# Shaping a minibinder against an Oceanirhabdus SCP2 domain

How does a protein grip a surface that is oily in the middle and positively charged around it? This site on an SCP2 domain-containing protein from Oceanirhabdus poses that problem, mixing leucines, methionines and aromatic rings with lysines.

Target sequence: MSKFKKMIISLVLKIMGKALVYLYKKDDETFHNLIDFCDGESFKIRIANLNIFLHIMIKDKNTRRMEIIKNDNKECDIEIIFKNINYAFKVFMGKKSIHEAYAERAFILKGDIHKAMGLVRGLYIVEYLLFPKFIWRRILKEKPKTFARKFIVYMRVLR

Starting binder, a 93-residue minibinder: DDLEDFFDALEDDDPYVIYFLIFLLKPYAKTAKKSGGHDFDILKQAFQIAKALIAFVDAKKKKDGSPKYKKLLKKLEKVQDILADVIDDDDDD

The predicted pose of the binder on its target:
Amino acid sequence: MSKFKKMIISLVLKIMGKALVYLYKKDDETFHNLIDFCDGESFKIRIANLNIFLHIMIKDKNTRRMEIIKNDNKECDIEIIFKNINYAFKVFMGKKSIHEAYAERAFILKGDIHKAMGLVRGLYIVEYLLFPKFIWRRILKEKPKTFARKFIVYMRVLR
Amino acid sequence: DDLEDFFDALEDDDPYVIYFLIFLLKPYAKTAKKSGGHDFDILKQAFQIAKALIAFVDAKKKKDGSPKYKKLLKKLEKVQDILADVIDDDDDD
């Protein structure tokens, strides 16, 4: 079961990363939530003591371009660090909201709190677009503001 | 439909996880089939997850015998078949 959790979390993180890259460029609401990040700044979502991470850098704010960094250089401006794989799995499977997980001390935020809160709001848009309706309605108190469409996001993840 | 009741009644991670992944992977597999797919790394990962879940659910079906595992197994096999058709015999790179 632990091997399955690692495989699933790795896939979900990859899909979320590709979705976020697309939305930063094409969805004004996602861009606005991430407005405080400057060129060259990056953020990472990872699981403690495991080589499972998503690392993204803002490349050009004017053209709304961000890139997924495949190598873990360990330096980034914002980190979300899940304590262990079981907590991460509950969040990525939509069993717990990000707010519930933070209140339960399931992950640590490192870095500027204003940027981290913007990142969390951007992740809510990603969750809304990627999760089935019966899941996101449970974990999100309200539909996040976005002009993006779920089908188009899935199409872009393929590229 | 039955998805909301199934989700609410679950205390077991396995059935919920399988149902969530079907809802995540199925639109992805259908989209990849129609468009011809450009990110085979994600397709291969999705196929490996479907394969692993099939083996897991099959083991649970043999141990438990519940009809829910039979239904989940059929849905997972359909997703795997779609992914296999898209992946074909492509090499890793």
């Amino acid at each position: 079961m632990s091997k399955f959790k690692k495989m699933i979390i790795s896939l979900v993180l990859k899909i979320m990363g590709k979705a976020l890259v697309y939305l930063y460029k094409k969805d004004d609401e996602t861009f606005h939530n991430l407005i405080d990040f400057c060129d060259g700044e990056s953020f990472k979502i990872r699981i403690a003591n495991l080589n499972i991470f998503l690392h993204i850098m803002i490349k050009d704010k004017n053209t709304r371009r961000m890139e997924i960094i495949k190598n873990d250089n360990k330096e980034c401006d914002i980190e979300i660090i899940f304590k262990n794989i079981n907590y991460a799995f509950k969040v990525f499977m939509g069993k717990k909201s990000i707010h519930e997980a933070y209140a339960e001390r399931a992950f640590i935020l490192k870095g500027d709190i204003h940027k981290a809160m913007g990142l969390v709001r951007g992740l809510y848009i990603v969750e809304y677009l990627l999760f089935p309706k019966f899941i996101w309605r449970r974990i999100l108190k309200e539909k996040p503001k976005t002009f993006a469409r779920k089908f188009i996001v899935y199409m872009r993840v393929l590229r | 439909d039955d998805l909301e009741d199934f989700f609410d009644a679950l205390e077991d991670d396995d059935p919920y996880v399988i149902y969530f992944l079907i809802f995540l992977l199925k639109p992805y597999a259908k989209t990849a089939k129609k468009s011809g797919g450009h990110d085979f790394d994600i397709l291969k990962q999705a196929f490996q997850i479907a394969k692993a879940l099939i083996a897991f659910v099959d083991a649970k079906k043999k141990k438990d015998g519940s009809p829910k595992y039979k239904k989940l197994l059929k849905k997972l096999e359909k997703v795997q078949d779609i992914l296999a058709d898209v992946i074909d015999d492509d090499d890793d790179d």

The binder's second helix lies across the target's Met93, Phe134 and Leu158, and its third follows the target's Phe4, Met7, Ile8 and Leu11. Each variant mutates the best binder so far, called the reference. All structures and effects here come from computation, not experiment.

## Alanine 46 to tryptophan, isoleucine 49 to leucine, phenylalanine 56 to tyrosine

Do these third-helix mutations weaken the interaction?

Prediction: Yes, severely, and no reliable pose emerges. In the reference, Ile49 rests against the target's Met7, Ile8 and Leu11, while Ala46 grazes that leucine. Crowding is plausible, but no single mutation can be blamed.

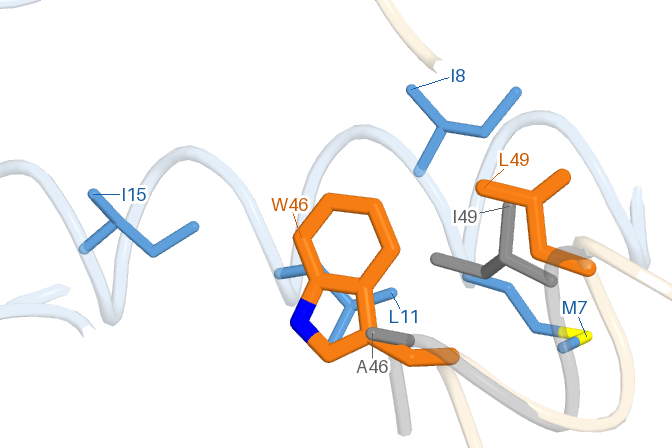
Isoleucine 49 to leucine and alanine 46 to tryptophan near target Met7, Ile8 and Leu11, with old side chains gray, new ones orange and target residues blue. Only one of the repeated predictions is pictured each time, with dashes for its possible hydrogen bonds; only those that persist from model to model count as bonds in the text.

## Threonine 31 to lysine, phenylalanine 56 to histidine

Does this pair compromise binding?

Prediction: Yes, and the pose becomes uncertain. Second-helix Thr31 touches the target's Met155 and Leu158, where a charge may be unwelcome. Phe56 has no steady contact, but its mutation could also contribute.

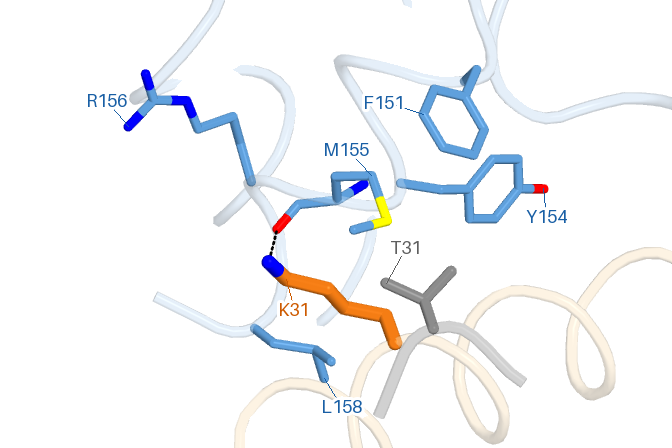
Threonine 31 to lysine near target Met155 and Leu158.

## Glutamine 45 to methionine, alanine 52 to threonine

Do these third-helix mutations reduce affinity?

Prediction: No, they raise it, and both enter the reference. Met45 keeps glutamine's contact with the target's Leu11 and adds Ser10, while Thr52, like alanine, meets the target's Phe4. Together they probably cover this oily helix better.

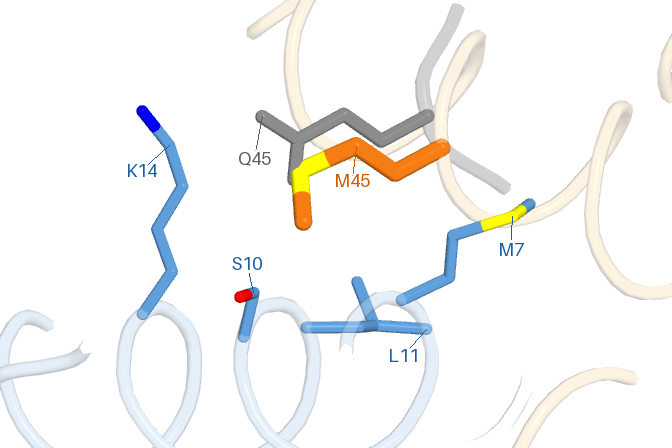
Glutamine 45 to methionine beside target Ser10 and Leu11.

## Lysine 61 to isoleucine

How does this variant stack up against the reference?

Prediction: Ahead, so it is kept. Neither side chain at this third-helix position steadily touches the target, suggesting an indirect effect. Elsewhere, binder Glu11 gains a salt bridge to target Lys95, and binder Val17 reaches target Phe89.

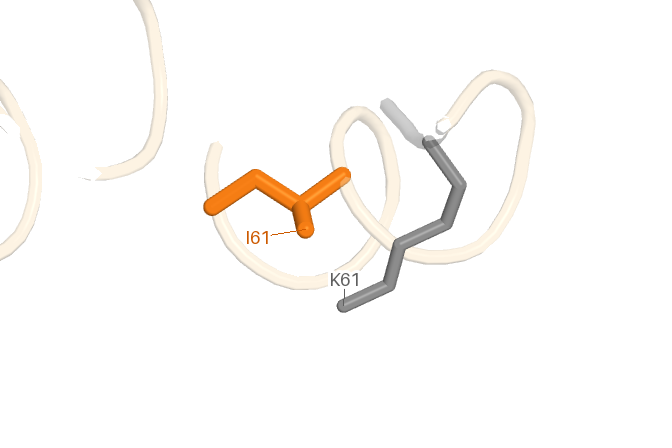
Lysine 61 to isoleucine, with no target residue near enough to draw.

## Isoleucine 49 to methionine

Can you say how this variant compares with the reference in affinity?

Prediction: It falls far short. Methionine retains the target's Met7, Ile8 and Leu11 and even adds Phe4, so contacts alone do not explain the loss. Perhaps isoleucine's stiffer, branched shape fits better.

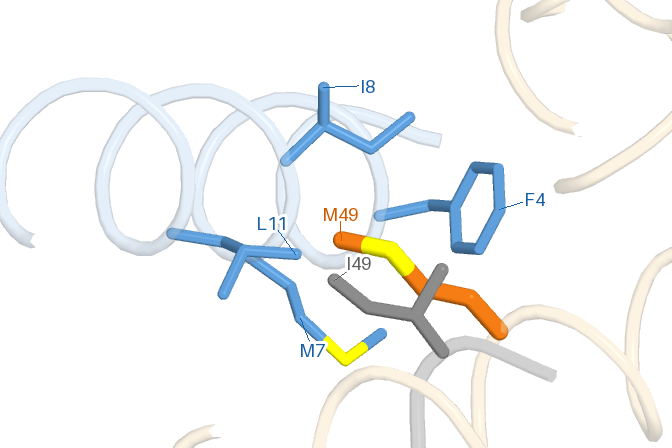
Isoleucine 49 to methionine among target Phe4, Met7, Ile8 and Leu11.

## Aspartate 41 to tyrosine

Does tyrosine at this third-helix position weaken the interaction?

Prediction: Yes. Both side chains lie against the target's Lys14, but only aspartate forms a salt bridge. The ring apparently cannot replace that attraction.

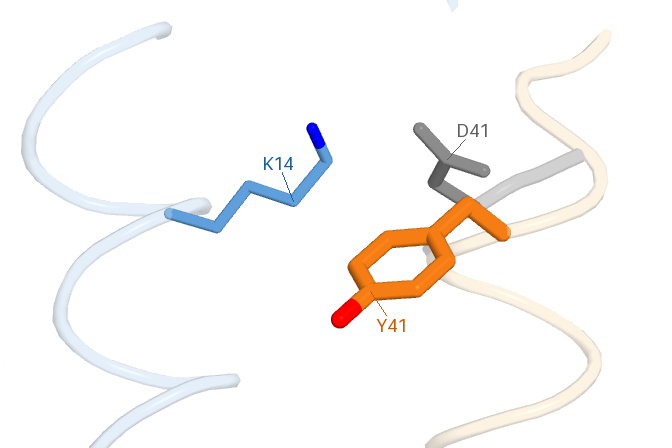
Aspartate 41 to tyrosine beside target Lys14.

## Serine 35 to methionine

Does this second-helix mutation compromise binding?

Prediction: No, it is an improvement and is carried forward. Serine only brushes the target's Arg159, whereas methionine settles against Met155, likely burying more nonpolar surface. Binder Leu43 also gains contact with target Leu158.

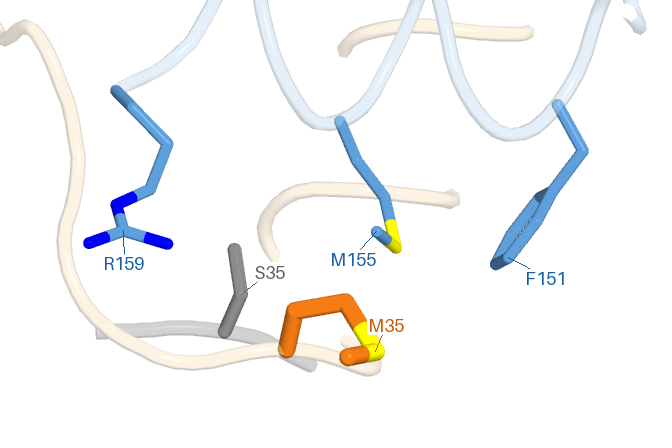
Serine 35 to methionine near target Met155 and Arg159.

## Leucine 21 to arginine, isoleucine 49 to serine

Does this pair reduce affinity?

Prediction: Yes, sharply, leaving no dependable pose. In the reference, Leu21 and Ile49 converge on the target's Ile8 from the second and third helices. Adding charge or removing bulk could each spoil that greasy contact.

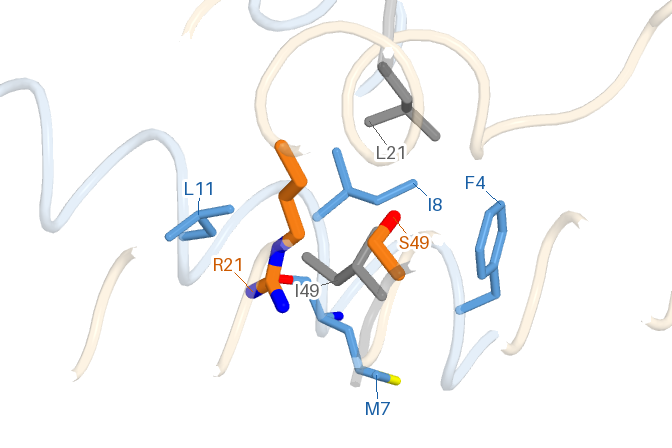
Leucine 21 to arginine and isoleucine 49 to serine, overlaid on the reference pose near target Ile8 and Leu11.

## Leucine 21 to tyrosine, histidine 38 to tryptophan, isoleucine 42 to arginine

Where does this variant stand against the reference?

Prediction: Far behind, with no trustworthy pose. Leu21 normally meets the target's Ile8, the loop's His38 skims target Leu158, and Ile42 contacts target Lys14 and Val157. Arginine beside lysine may repel, though either larger ring might clash.

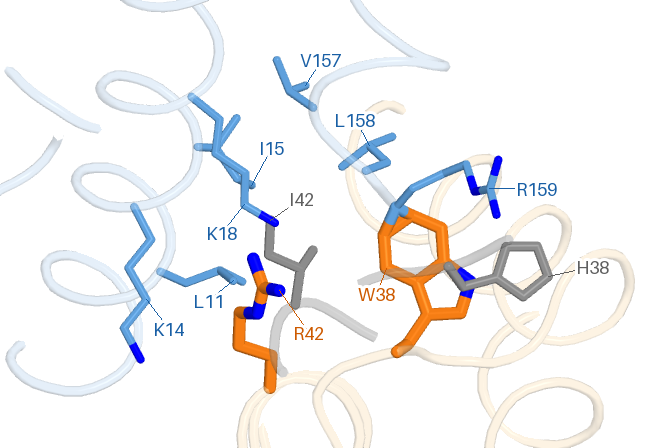
Isoleucine 42 to arginine and histidine 38 to tryptophan near target Lys14, Val157 and Leu158.

## Leucine 43 to tyrosine

How does this variant's affinity compare with the reference's?

Prediction: It is much lower. Third-helix Leu43 sits against the target's Leu158, which tyrosine hardly reaches. Binder Asp39 also loses its backbone hydrogen bond to that residue. Despite gains elsewhere, the ring seems to unsettle the grip on the target's tail.

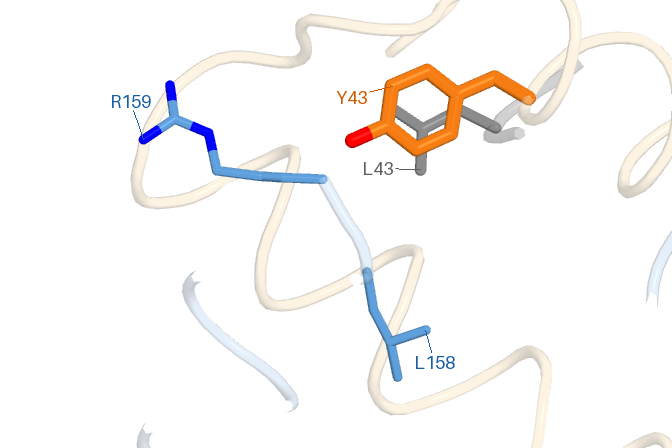
Leucine 43 to tyrosine near target Leu158 and Arg159.

## Aspartate 2 to glutamate, glutamate 11 to proline, alanine 46 to lysine

Do these mutations weaken the interaction?

Prediction: No, it is essentially unaffected, and the reference stays. In the first helix, Glu2 preserves aspartate's hydrogen bond to the backbone of target Lys3, while Pro11 touches target Lys95 without the salt bridge. Lys46 adds a hydrogen bond to the backbone of target Leu158. Gains and losses may cancel.

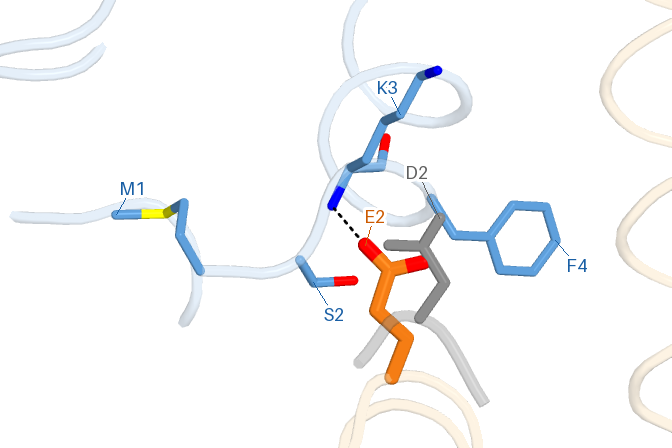
Aspartate 2 to glutamate near target Ser2 and Lys3.

## Glutamate 11 to glutamine

Does this mutation compromise binding?

Prediction: Yes. Neutral glutamine loses the salt bridge to the target's Lys95 and finds no steady partner. The charge probably helps, and the proline variant may have compensated through its other contacts.

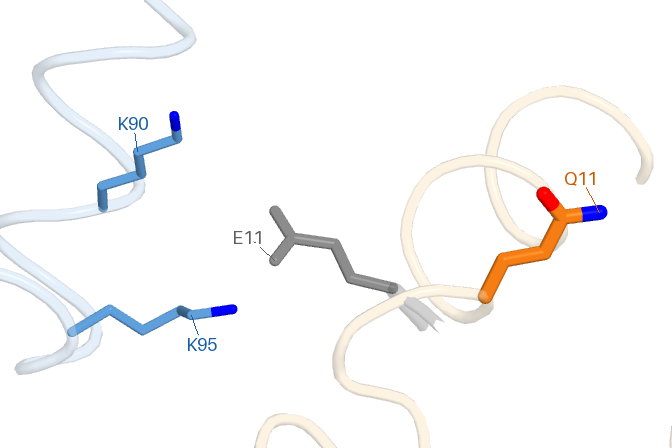
Glutamate 11 to glutamine near target Lys90 and Lys95.

## Alanine 9 to phenylalanine, aspartate 13 to glutamate, alanine 46 to methionine

Do these mutations reduce affinity?

Prediction: No, they raise it, and all are kept. Phe9 and Met46 press against the target's Phe89 and Leu11 respectively, which the alanines only grazed; Phe9 also reaches target Lys5. First-helix Glu13, longer than the unpaired aspartate, takes over the salt bridge to target Lys95 from binder Glu11. The credit cannot be divided.

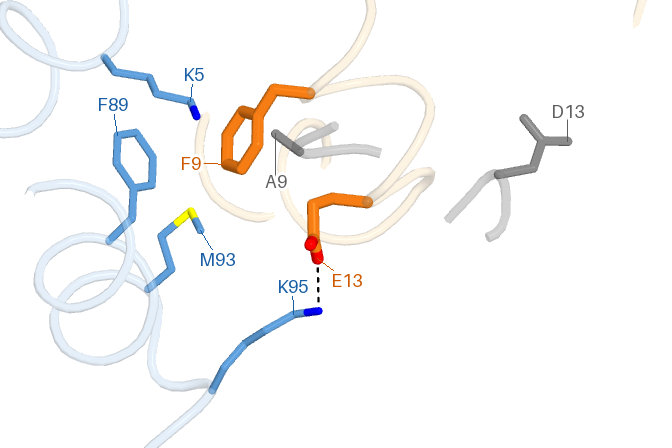
Alanine 9 to phenylalanine and aspartate 13 to glutamate near target Lys5, Phe89 and Lys95.

## Aspartate 5 to methionine, tyrosine 19 to arginine, aspartate 39 to asparagine

How does this variant stack up against the reference?

Prediction: Behind it. In the loop, Asn39 keeps the backbone hydrogen bond to target Leu158 but forfeits salt bridges to target Lys14 and Lys18, a plausible cost. Met5 gains target Met1, while Arg19 loses tyrosine's faint contact with target Phe134.

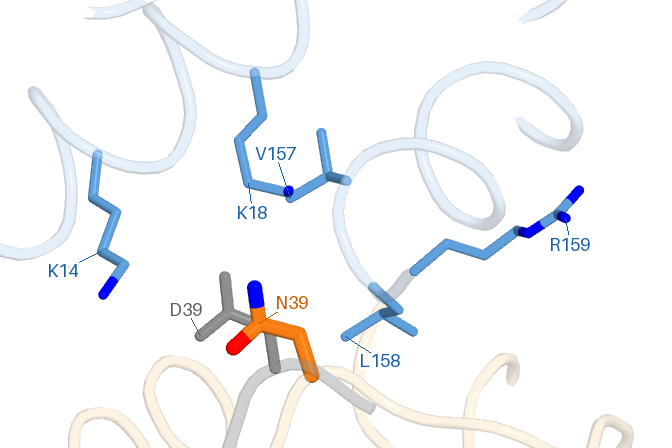
Aspartate 39 to asparagine near target Lys14, Lys18 and Leu158.

## Aspartate 2 to glutamate, leucine 24 to phenylalanine

What would you expect of this variant's affinity?

Prediction: It matches the reference closely and is not adopted. Second-helix Phe24 adds the target's Val12 and Ile15 to leucine's contact with Phe131. However, Glu2 slips from target Lys3 and binder Leu3 and Phe6 leave target Phe4, possibly offsetting the gain.

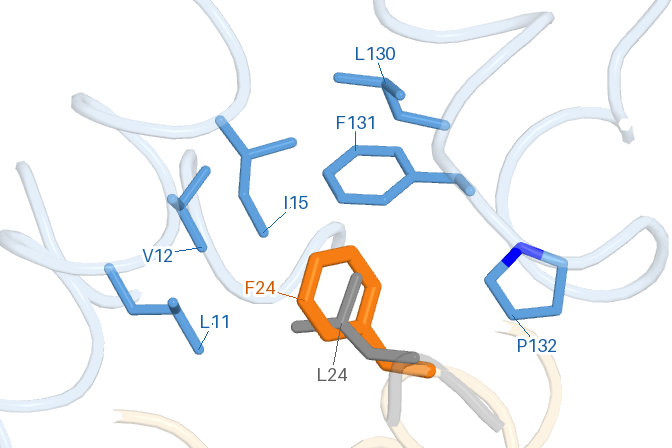
Leucine 24 to phenylalanine among target Val12, Ile15 and Phe131.

## Phenylalanine 6 to alanine

Does removing this first-helix ring weaken the interaction?

Prediction: No, little changes, and the reference stands. Alanine keeps the target's Phe4 but loses Ile8. Binder Phe9 and Leu10 now also touch target Phe4, perhaps compensating.

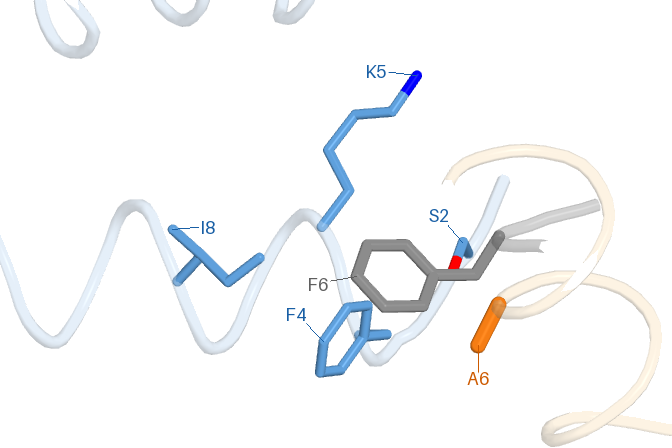
Phenylalanine 6 to alanine near target Phe4 and Ile8.

## Aspartate 2 to glutamate, tyrosine 19 to arginine

Does this pair compromise binding?

Prediction: Yes, so neither is kept. Glu2 loosens the contact with target Lys3, and second-helix Arg19, like tyrosine, only skims target Phe134. Glu2 also occurs in variants that hold level, so suspicion falls on arginine's charge near a positive target, though it is never tested alone.

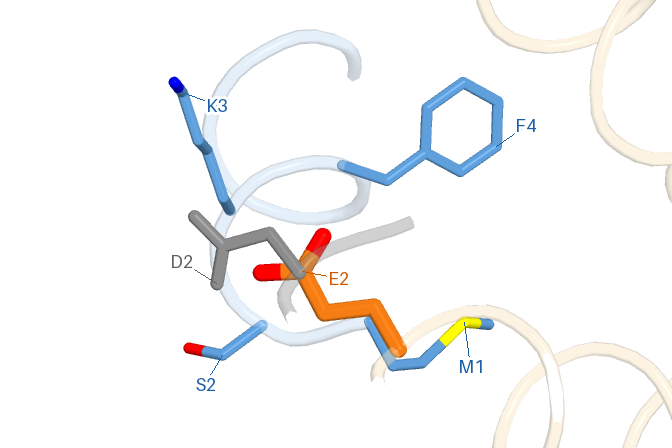
Aspartate 2 to glutamate near target Met1 and Lys3.

## The best design and what the target wants

The best design carries Phe9, Glu13, Met35, Met45, Met46, Thr52 and Ile61. It is predicted to bind far better than the start, with a confidently modelled interface.

Final sequence: DDLEDFFDFLEDEDPYVIYFLIFLLKPYAKTAKKMGGHDFDILKMMFQIAKTLIAFVDAKIKKDGSPKYKKLLKKLEKVQDILADVIDDDDDD

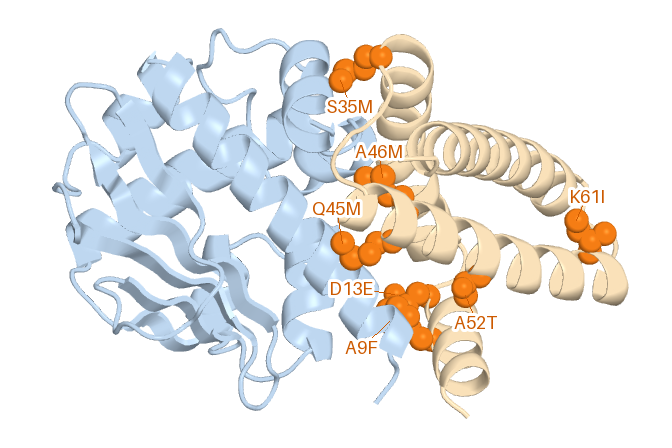
The final complex, target pale blue and binder pale orange, with side chains that differ from the start as orange spheres.

The predictions favor nonpolar coverage of the target's first helix: binder Leu21 and Ile49 on its Ile8, and Ile42, Met45 and Met46 on its Leu11. The binder's Tyr16, Val17, Phe20 and Phe23 cover the patch around target Met93 and Phe134, though none was varied. Near the target's tail, they favor binder Met35 against Met155, with Tyr28 and Thr31 against Leu158, and leucine retained at binder position 43.

Around these oily contacts, the predictions favor acids: binder Asp39 and Asp41 facing target Lys14 and Lys18, and a glutamate reaching target Lys95. They disfavor neutralizing those salt bridges, replacing Ile49 or putting tyrosine at 43. Less certainly, they argue against positive charge at binder positions 19, 21, 31 and 42. Shape seems to matter as much as greasiness, since extra contacts do not always improve predicted binding.